The target was the DNA-binding protein WhiA from a Clostridiales bacterium, or possibly one domain of it.

Target sequence: MLVQKYVDGKTARAGNLMLANTDKSVSAAIRQYHDAVTLRDATCGFIGVPKEIKDVAEARIEHADISLDELVERLPEKITKSGLYHRLQKLHELAEKIREEGK

Starting nanobody, numbered sequentially like the target: QVQLVESGGGLVRPGGSLRLSCAASGSLFNVIFMGWYRQAPGKQRELVARILGNGRTIYADSVKGRFTISRDNAKNAVYLQMNSLKPEDTAVYYCNALEYGGSFNLYWGQGTQVTVSS

Backbone model:
């Protein structure tokens, strides 16, 4: 997929710190995408999910490979990058709880 | 703290029926879903059925047409009608509920044993 291809294409970058930061940024986007899909599937398309969480989940599914600076501009409501980050953390915590249901 | 309590498990012959009940020990607010999971010995816990706040349901393929999840909002209760039971349905059955009230809370019941045997 686009995120997978993006990870593959950046392995040749210079410097361990730059590569580690790039890998962490791409890894975060991949995780956020999977978190969003997990929630979508568990709730039949976000039924009953608070709007602030639904909006960021849908945005990450639609734009799987863009930065948080870019992602925040794609939301239907204007929020800060810090606000976006906190909503993505809530999404992740929820997705983890849902995934733990099967363990 | 909200507590979920299951009841209705037991021993039944193949082809028989059981009805599981799960009641909350308090009010649940903004329930996103309630559901039933099961875990057989040596296996991972699996989703059996889920019911969303608007009444939409999800079923595992292995139970479709045999099991029916339902909900009583007034009682904060969820039910699982289990018909045409098979030995492979033998498991501990757990209910859960996902609530949103400013934060997400996932509640689990203690489990009730269902045994389907000749």
């Amino acid at each position: 997929m686009l995120v997978q291809k993006y990870v593959d294409g950046k392995t040749a970058r210079a410097g361990n710190l730059m590569l580690a930061n790039t890998d962490k940024s791409v890894s975060a986007a991949i995780r956020q995408y999977h978190d969003a899909v997990t929630l979508r599937d568990a709730t039949c398309g976000f039924i009953g999910v608070p709007k602030e969480i639904k909006d960021v989940a849908e945005a990450r599914i639609e734009h799987a490979d863009i930065s948080l600076d870019e992602l925040v501009e794609r939301l239907p409501e204007k929020i800060t990058k810090s606000g976006l980050y906190h909503r993505l953390q809530k999404l992740h915590e929820l997705a983890e709880k849902i995934r733990e249901e099967g363990k | 703290q909200v507590q979920l309590v299951e009841s209705g498990g037991g021993l039944v012959r193949p082809g028989g029926s059981l009805r599981l009940s799960c009641a909350a020990s308090g009010s649940l607010f903004n329930v996103i879903f309630m559901g039933w999971y099961r875990q057989a010995p040596g296996k991972q816990r699996e989703l059996v059925a889920r019911i969303l706040g608007n009444g939409r349901t999800i079923y595992a393929d292995s139970v479709k047409g045999r099991f029916t999840i339902s909900r009583d909002n007034a009682k904060n209760a969820v039910y699982l009608q289990m018909n045409s039971l098979k030995p492979e349905d033998t498991a501990v059955y757990y209910c859960n509920a996902l609530e949103y009230g400013g934060s997400f809370n996932l509640y689990w019941g203690q489990g009730t044993q269902v045994t389907v045997s000749s």

All structures and effects described here were computed, and none was confirmed by experiment.

## Mutant 1: positions 96 and 104

The binder's CDR3 received two replacements, Asn96 to Asp and Phe104 to Tyr. Asn96 had hydrogen-bonded to target Glu101, while Phe104 lay against target Pro50, Ile53 and Leu94. The pair was predicted to reduce affinity, and the starting design remained the parent sequence. No reliable pose emerged. Aspartate may have repelled the glutamate, and tyrosine brought a hydroxyl to a nonpolar patch.

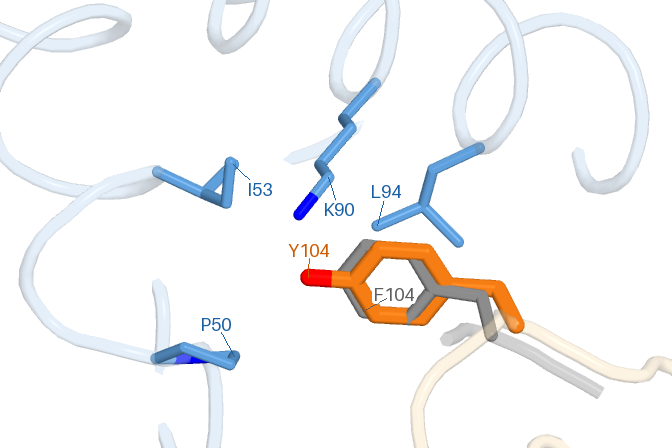
Phe104 to Tyr beside target Pro50, Ile53, Lys90 and Leu94, with the old side chain gray, the new one orange and target residues blue. Throughout, dashed lines are the polar contacts of just the one model drawn; only those that persist from model to model count as bonds in the text.

## Mutant 2: positions 53 and 101

Binder Gly53 in CDR2 was changed to Ala, and binder Gly101 in CDR3 to Asp. Neither glycine had touched the target consistently. The modelling indicated a probable gain in affinity, and this mutant became the parent sequence. Ala53 only grazed target Ile47 and Gly48, and Asp101 made no lasting contact. Such sparse contacts did not explain the gain, although replacing glycines can stiffen loops.

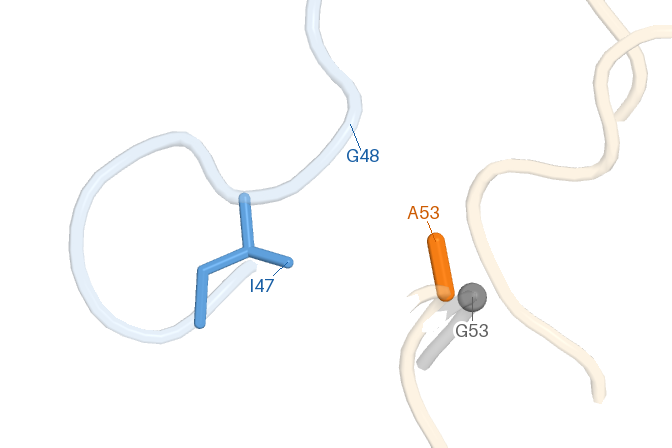
Gly53 to Ala beside target Ile47 and Gly48.

## Mutant 3: positions 56 and 104

Arg56 to Lys in CDR2 was combined with Phe104 to Tyr. The arginine had rested on target Cys44 and Ile47, and the phenylalanine on target Pro50, Ile53 and Leu94. This mutant was predicted to bind far worse and was discarded. Lys56 kept both partners, but Tyr104 lay against target Lys90 and Leu94, leaving Pro50 and Ile53. Binder Tyr100 also lost its hydrogen bond to target Glu52. New contacts from binder Phe33 and Arg45 apparently could not offset the disturbed CDR3 packing.

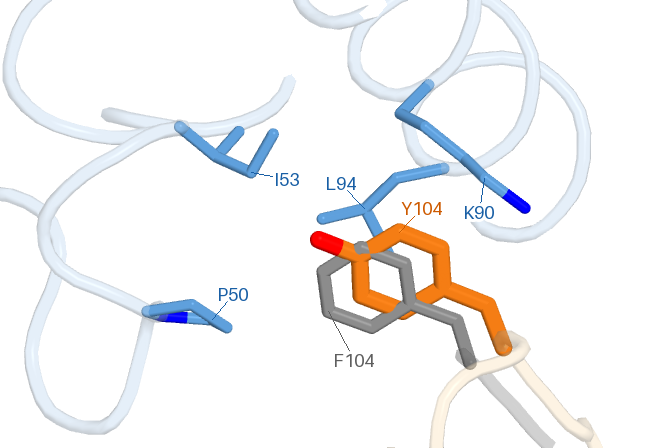
Phe104 to Tyr beside target Pro50, Ile53, Lys90 and Leu94.

## Mutant 4: positions 52 and 54

The replacements were Leu52 to Pro and Asn54 to Asp, both in CDR2. Leu52 had covered target Thr43, Cys44 and Ile47, and Asn54 had also touched Ile47. The computed hold on the target became much looser, so the parent sequence stood. The complex could not be modelled with confidence. Proline may have distorted the loop, while aspartate put a charge beside a hydrophobic side chain.

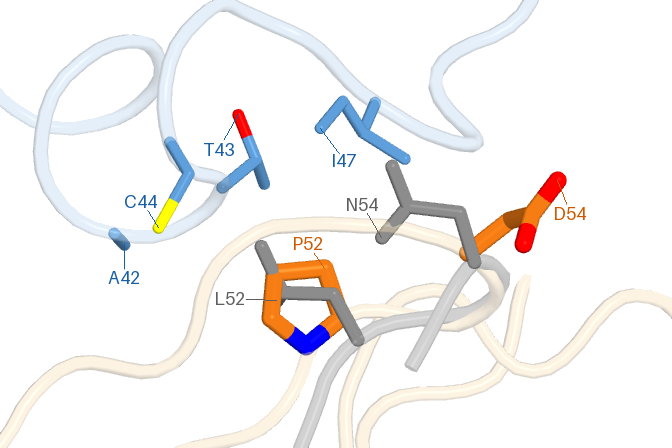
Leu52 to Pro and Asn54 to Asp beside target Thr43, Cys44 and Ile47.

## Mutant 5: positions 104 and 106

In CDR3, Phe104 was changed to Leu and Leu106 to Met. They had contacted the target's Pro50, Ile53 and Leu94 patch and its Lys97, respectively. The prediction flagged a possible large loss of affinity, and neither was kept. Leu104 lost Pro50, whereas Met106 stayed on Lys97. Binder Asn96 and Trp108 both lost contact with target Glu101, suggesting that even conservative replacements could unsettle neighboring interactions.

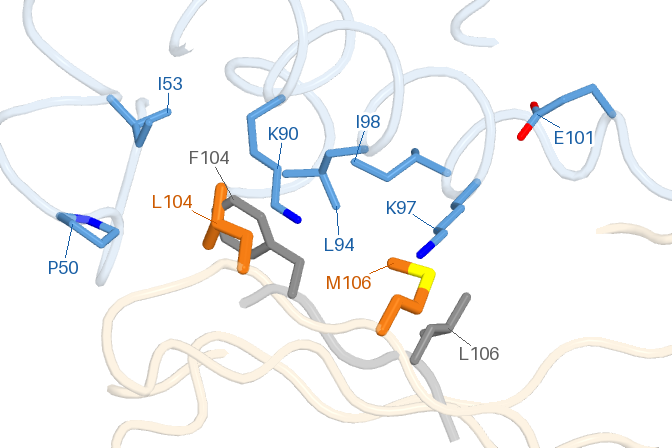
Phe104 to Leu and Leu106 to Met beside target Pro50, Ile53, Leu94, Lys97 and Glu101.

## Mutant 6: positions 53 and 54

Ala53 to Ile was paired with Asn54 to Leu. The alanine had brushed target Ile47 and Gly48, and the asparagine had leaned on Ile47. These replacements sharply reduced predicted affinity and were dropped. No dependable pose was found. Although hydrophobic groups might suit Ile47, this CDR2 turn may have had no room for two branched ones.

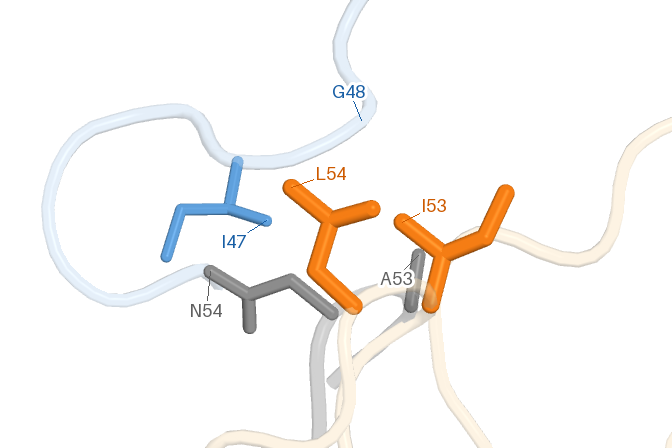
Ala53 to Ile and Asn54 to Leu beside target Ile47 and Gly48.

## Mutant 7: positions 33 and 102

Phe33 in CDR1 was changed to Tyr, and Gly102 in CDR3 to Leu. Phe33 had only skimmed target Ala42, Thr43 and Glu101, and Gly102 had grazed target Lys90. The computed result pointed to a gain in affinity, making this the new parent sequence.

Tyr33 packed against target Thr43 and Glu101 and hydrogen-bonded to the latter, while Leu102 remained marginal. Binder Arg45 gained a bond to the backbone of target Glu100, and binder Leu106 reached target Glu101, although binder Tyr100 lost its bond to target Glu52. A hydroxyl donating to a carboxylate was a plausible source of the gain, but it was not tested alone.

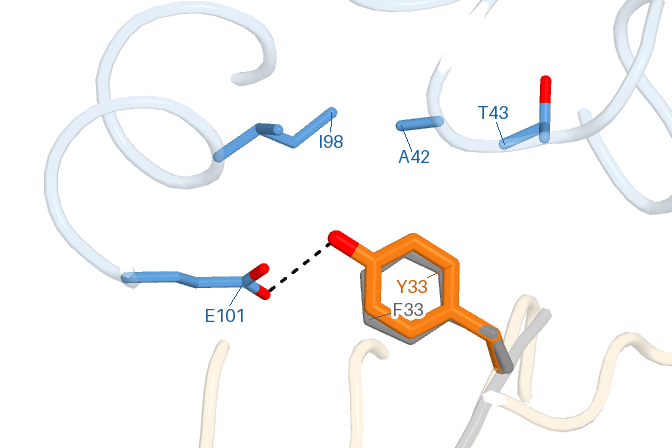
Phe33 to Tyr beside target Ala42, Thr43, Ile98 and Glu101.

## Mutant 8: positions 54 and 102

The binder received Asn54 to Tyr and Leu102 to Trp. Asn54 had packed against target Ile47, and Leu102 had scarcely reached target Lys90. The mutant was expected to bind worse and was set aside. Tyr54 only brushed Ile47, and Trp102 did no more than brush Lys90. The larger rings apparently found no additional surface to cover.

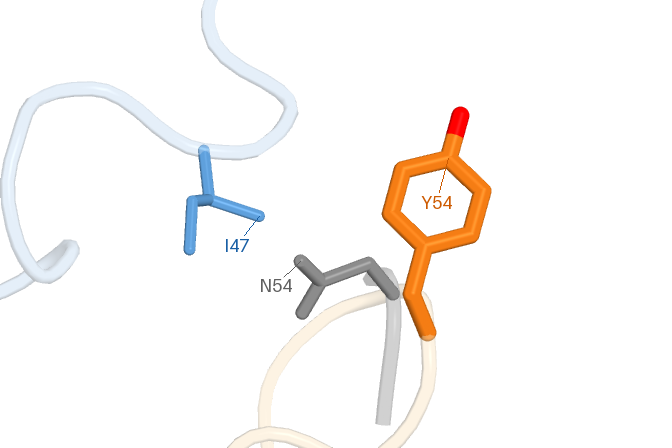
Asn54 to Tyr beside target Ile47.

## Mutant 9: positions 32 and 104

Ile32 to Phe in CDR1 accompanied Phe104 to Glu. Ile32 had sat on target Gly48, and Phe104 on target Pro50, Ile53, Lys90 and Leu94. The predicted grip was much looser, and the parent sequence was retained. Phe32 spread across target Gly48, Val49, Pro50 and Leu94, while Glu104 exchanged its packing for a salt bridge to target Lys97. Binder Leu98 shifted from target Leu94 to Ile98. An exposed ion pair was probably poor compensation for lost hydrophobic burial, though Phe32 may also have crowded CDR3.

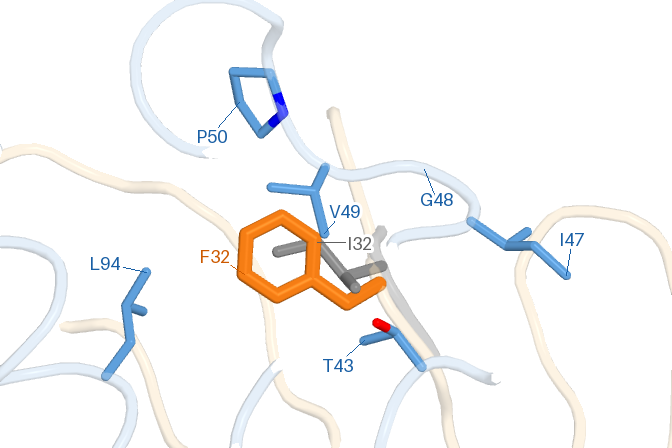
Ile32 to Phe beside target Gly48, Val49, Pro50 and Leu94.

## Mutant 10: positions 33 and 56

Tyr33 was changed to Arg and Arg56 to Ile. The tyrosine had packed against target Thr43 and Glu101, hydrogen-bonding to the latter, and the arginine had rested on target Cys44. The model signalled a possible steep fall in affinity, and the pair was rejected. Arg33 formed a salt bridge with target Glu101 and bonded to the backbone of target Ala42, a bond that binder Arg50 lost. The two arginines may have competed for one site. Ile56, meanwhile, left Cys44 and only grazed target Ile47.

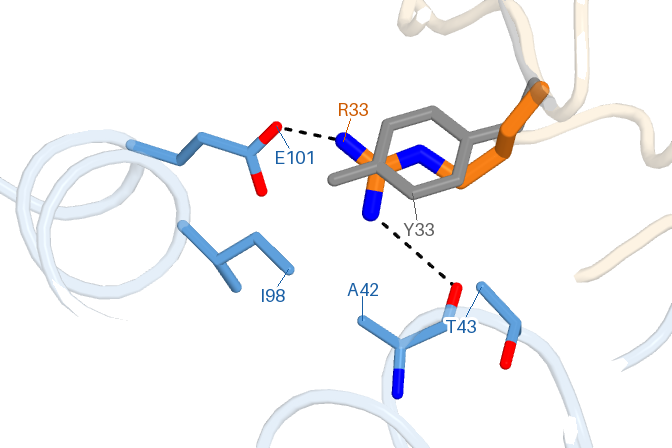
Tyr33 to Arg beside target Ala42, Thr43, Ile98 and Glu101.

## Mutant 11: positions 100 and 104

CDR3 received Tyr100 to Trp and Phe104 to Tyr. Both original rings had touched target Pro50, and Phe104 had also met target Ile53, Lys90 and Leu94. The replacements lowered predicted affinity and were not carried forward. Trp100 kept Pro50, but Tyr104 retained only Pro50 and Leu94. As in mutant 3, tyrosine failed to reach Ile53, suggesting that its hydroxyl fitted this patch poorly.

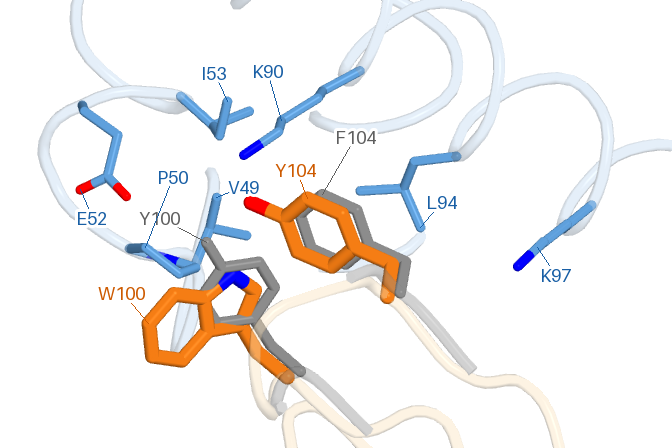
Phe104 to Tyr and Tyr100 to Trp beside target Pro50, Ile53, Lys90 and Leu94.

## Mutant 12: positions 32 and 56

Ile32 to His was combined with Arg56 to Tyr. The original residues had lain against target Gly48 and Cys44, respectively. The computed verdict was a probable large loss of affinity, leaving the parent sequence unchanged. The pose was too uncertain to assign contacts. Rigid rings may have fitted this target loop less well than the aliphatic portions they replaced.

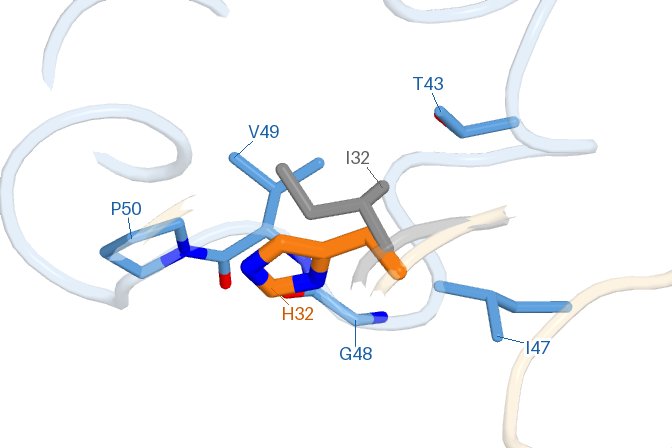
Ile32 to His beside target Ile47, Gly48 and Val49, with the mutant superimposed on the parent's pose.

## Mutant 13: positions 98 and 100

In CDR3, Leu98 was changed to Glu and Tyr100 to His. Leu98 had contacted target Leu94, and Tyr100 target Pro50. This mutant was modelled as binding far worse and was abandoned. It had no convincing pose. Both replacements made nonpolar contacts more polar, and burying a carboxylate against leucine would probably have been costly.

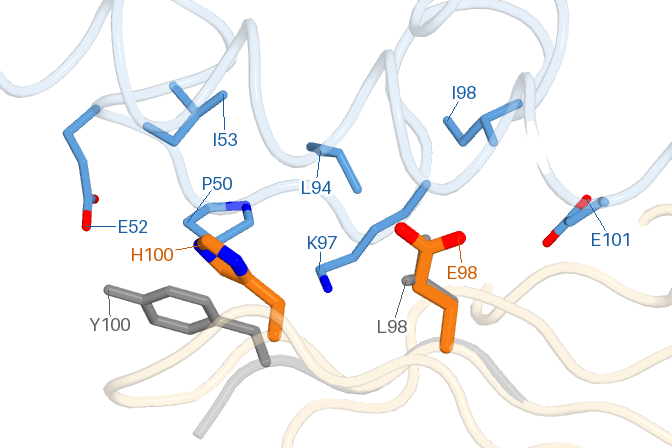
Tyr100 to His and Leu98 to Glu beside target Pro50, Leu94 and Ile98, with the mutant superimposed on the parent's pose.

## Mutant 14: positions 52 and 106

Leu52 to Pro was paired with Leu106 to Trp. Leu52 had covered target Thr43, Cys44 and Ile47, while Leu106 had lain along target Lys97 and Glu101. The predicted hold loosened greatly, and neither replacement was kept. As with the earlier Pro52 mutant, no reliable complex emerged. Proline may again have disrupted CDR2, and tryptophan may have been too bulky against the target helix.

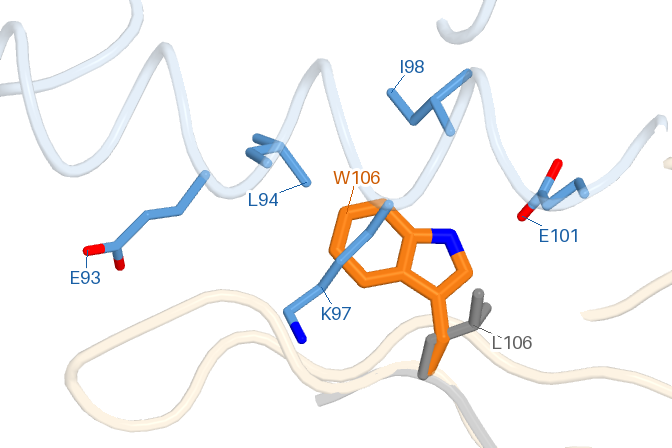
Leu106 to Trp beside target Lys97 and Glu101, with the mutant superimposed on the parent's pose.

## Mutant 15: positions 32 and 33

CDR1 received Ile32 to Thr and Tyr33 to Gln. Ile32 had touched target Gly48, and Tyr33 had engaged target Thr43 and Glu101. The prediction warned of a possible large drop in affinity, so the parent sequence stayed. The binder could not be placed with confidence. Glutamine could still donate a hydrogen bond in principle, but both replacements removed nonpolar surface that probably helped seat the loop.

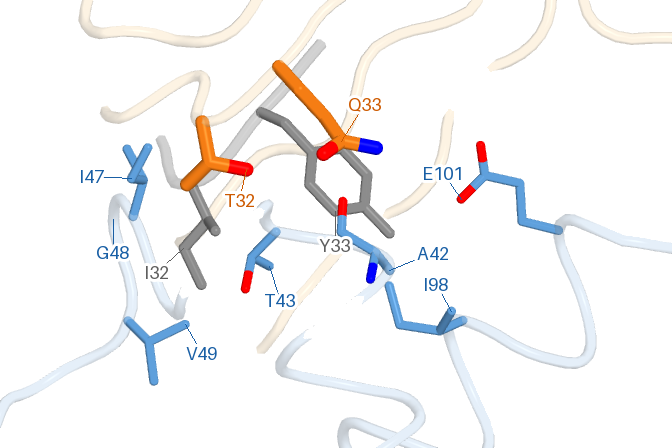
Tyr33 to Gln and Ile32 to Thr beside target Thr43, Gly48 and Glu101.

## Mutant 16: positions 50 and 98

Arg50 in CDR2 was changed to Leu, and Leu98 to Glu. Arg50 had formed a salt bridge with target Glu101 and a hydrogen bond to the backbone of target Ala42, while Leu98 had packed against target Leu94. The pair greatly reduced computed affinity and was discarded. No trustworthy pose resulted. Leucine could supply neither of arginine's polar bonds, and the added acid probably suited neither Leu94 nor the nearby target glutamate.

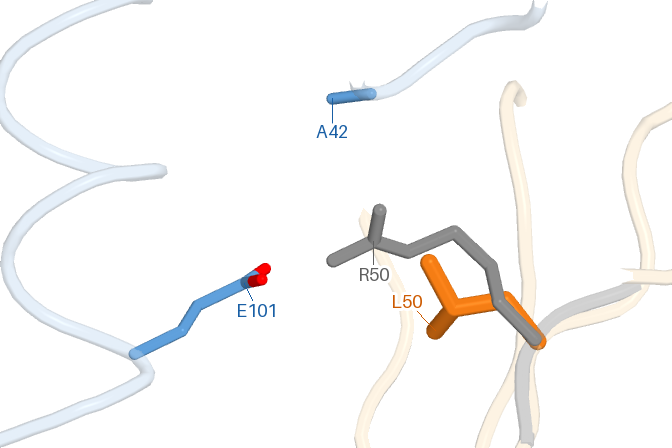
Arg50 to Leu beside target Ala42 and Glu101, with the mutant superimposed on the parent's pose.

## Mutant 17: positions 102 and 104

Leu102 to Gly, a reversion, accompanied Phe104 to Val. Leu102 had grazed target Lys90, and Phe104 had covered target Pro50, Ile53, Lys90 and Leu94. The modelling suggested a gain in affinity, and this mutant became the parent sequence.

Gly102 hydrogen-bonded through its backbone to target Lys90, and Val104 settled against target Glu93, Leu94 and Lys97. Binder Tyr100 now reached target Ile53 and Lys90, and binder Leu98 added target Ile98. The smaller residues may together have let CDR3 repack, with Tyr100 taking over surface vacated by phenylalanine. Their separate contributions were not resolved.

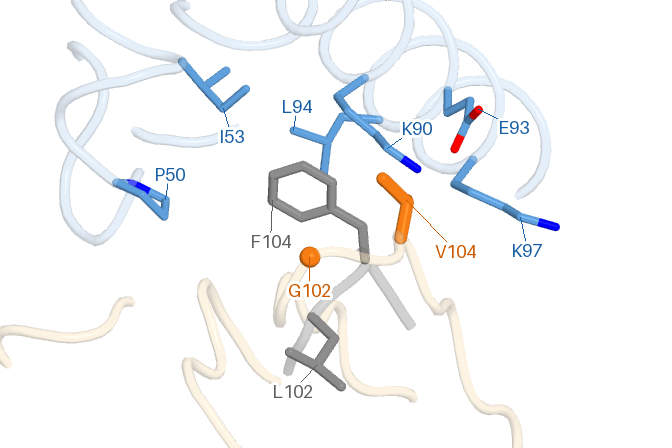
Phe104 to Val and Leu102 to Gly beside target Lys90, Glu93, Leu94 and Lys97.

## Mutant 18: positions 52 and 98

Leu52 was changed to Ser and Leu98 to Phe. Leu52 had spanned target Thr43, Cys44 and Ile47, and Leu98 had met target Leu94 and Ile98. The mutant was predicted to bind far worse and was not adopted. Ser52 kept only Ile47. Phe98 added target Lys97, but binder Tyr100 lost target Ile53 and binder Arg45 lost its bond to the backbone of target Glu100. Serine probably left a gap, while the larger ring may have displaced its neighbors.

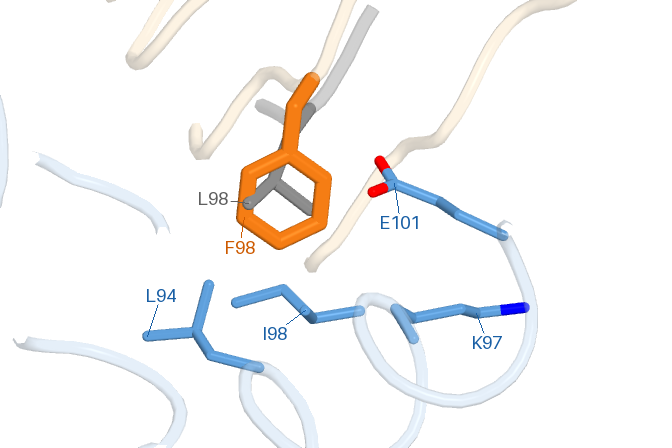
Leu98 to Phe beside target Leu94, Lys97, Ile98 and Glu101.

## What the predictions favored

Mutant 17 was the best design overall, with a confidently modelled interface and far better predicted binding than the start. It carried Phe33 to Tyr, Gly53 to Ala, Gly101 to Asp and Phe104 to Val.

Final sequence: QVQLVESGGGLVRPGGSLRLSCAASGSLFNVIYMGWYRQAPGKQRELVARILANGRTIYADSVKGRFTISRDNAKNAVYLQMNSLKPEDTAVYYCNALEYDGSVNLYWGQGTQVTVSS

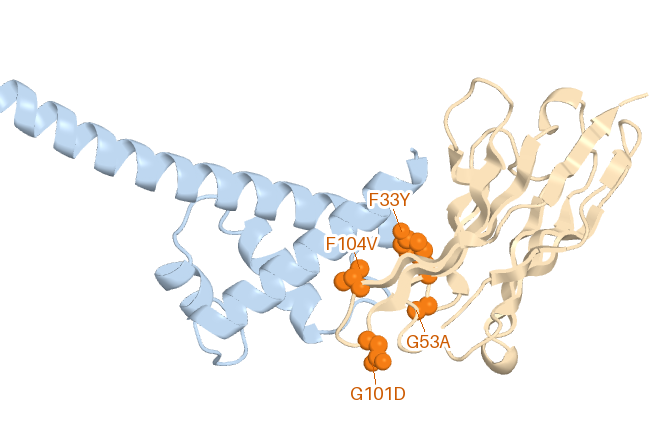
The final complex, with the target pale blue, the binder pale orange and side chains that differ from the start as orange spheres.

The predictions favored surrounding target Glu101 with hydrogen-bond donors from binder Tyr33, Tyr37 and Asn96, a salt bridge from Arg50, and packing from Leu106 and Trp108. Binder Arg45 bonded to the adjacent target backbone. Along the target's Thr43 to Gly48 stretch, they favored aliphatic side chains at binder positions 32 and 52, compact residues at 53 and 54, and Arg56 and Ile58 over target Cys44. The hydrophobic surface around target Leu94 was best served by binder Leu98, an aromatic Tyr100 and a small nonpolar Val104, with Gly102 offering its backbone to target Lys90.

Because replacements came in pairs, the warnings about single positions remained inferences. The predictions disfavored acids at binder positions 96, 98 and 104, tyrosine at 104, a second arginine at 33, proline or serine at 52, extra bulk at 54, and removal of Arg50.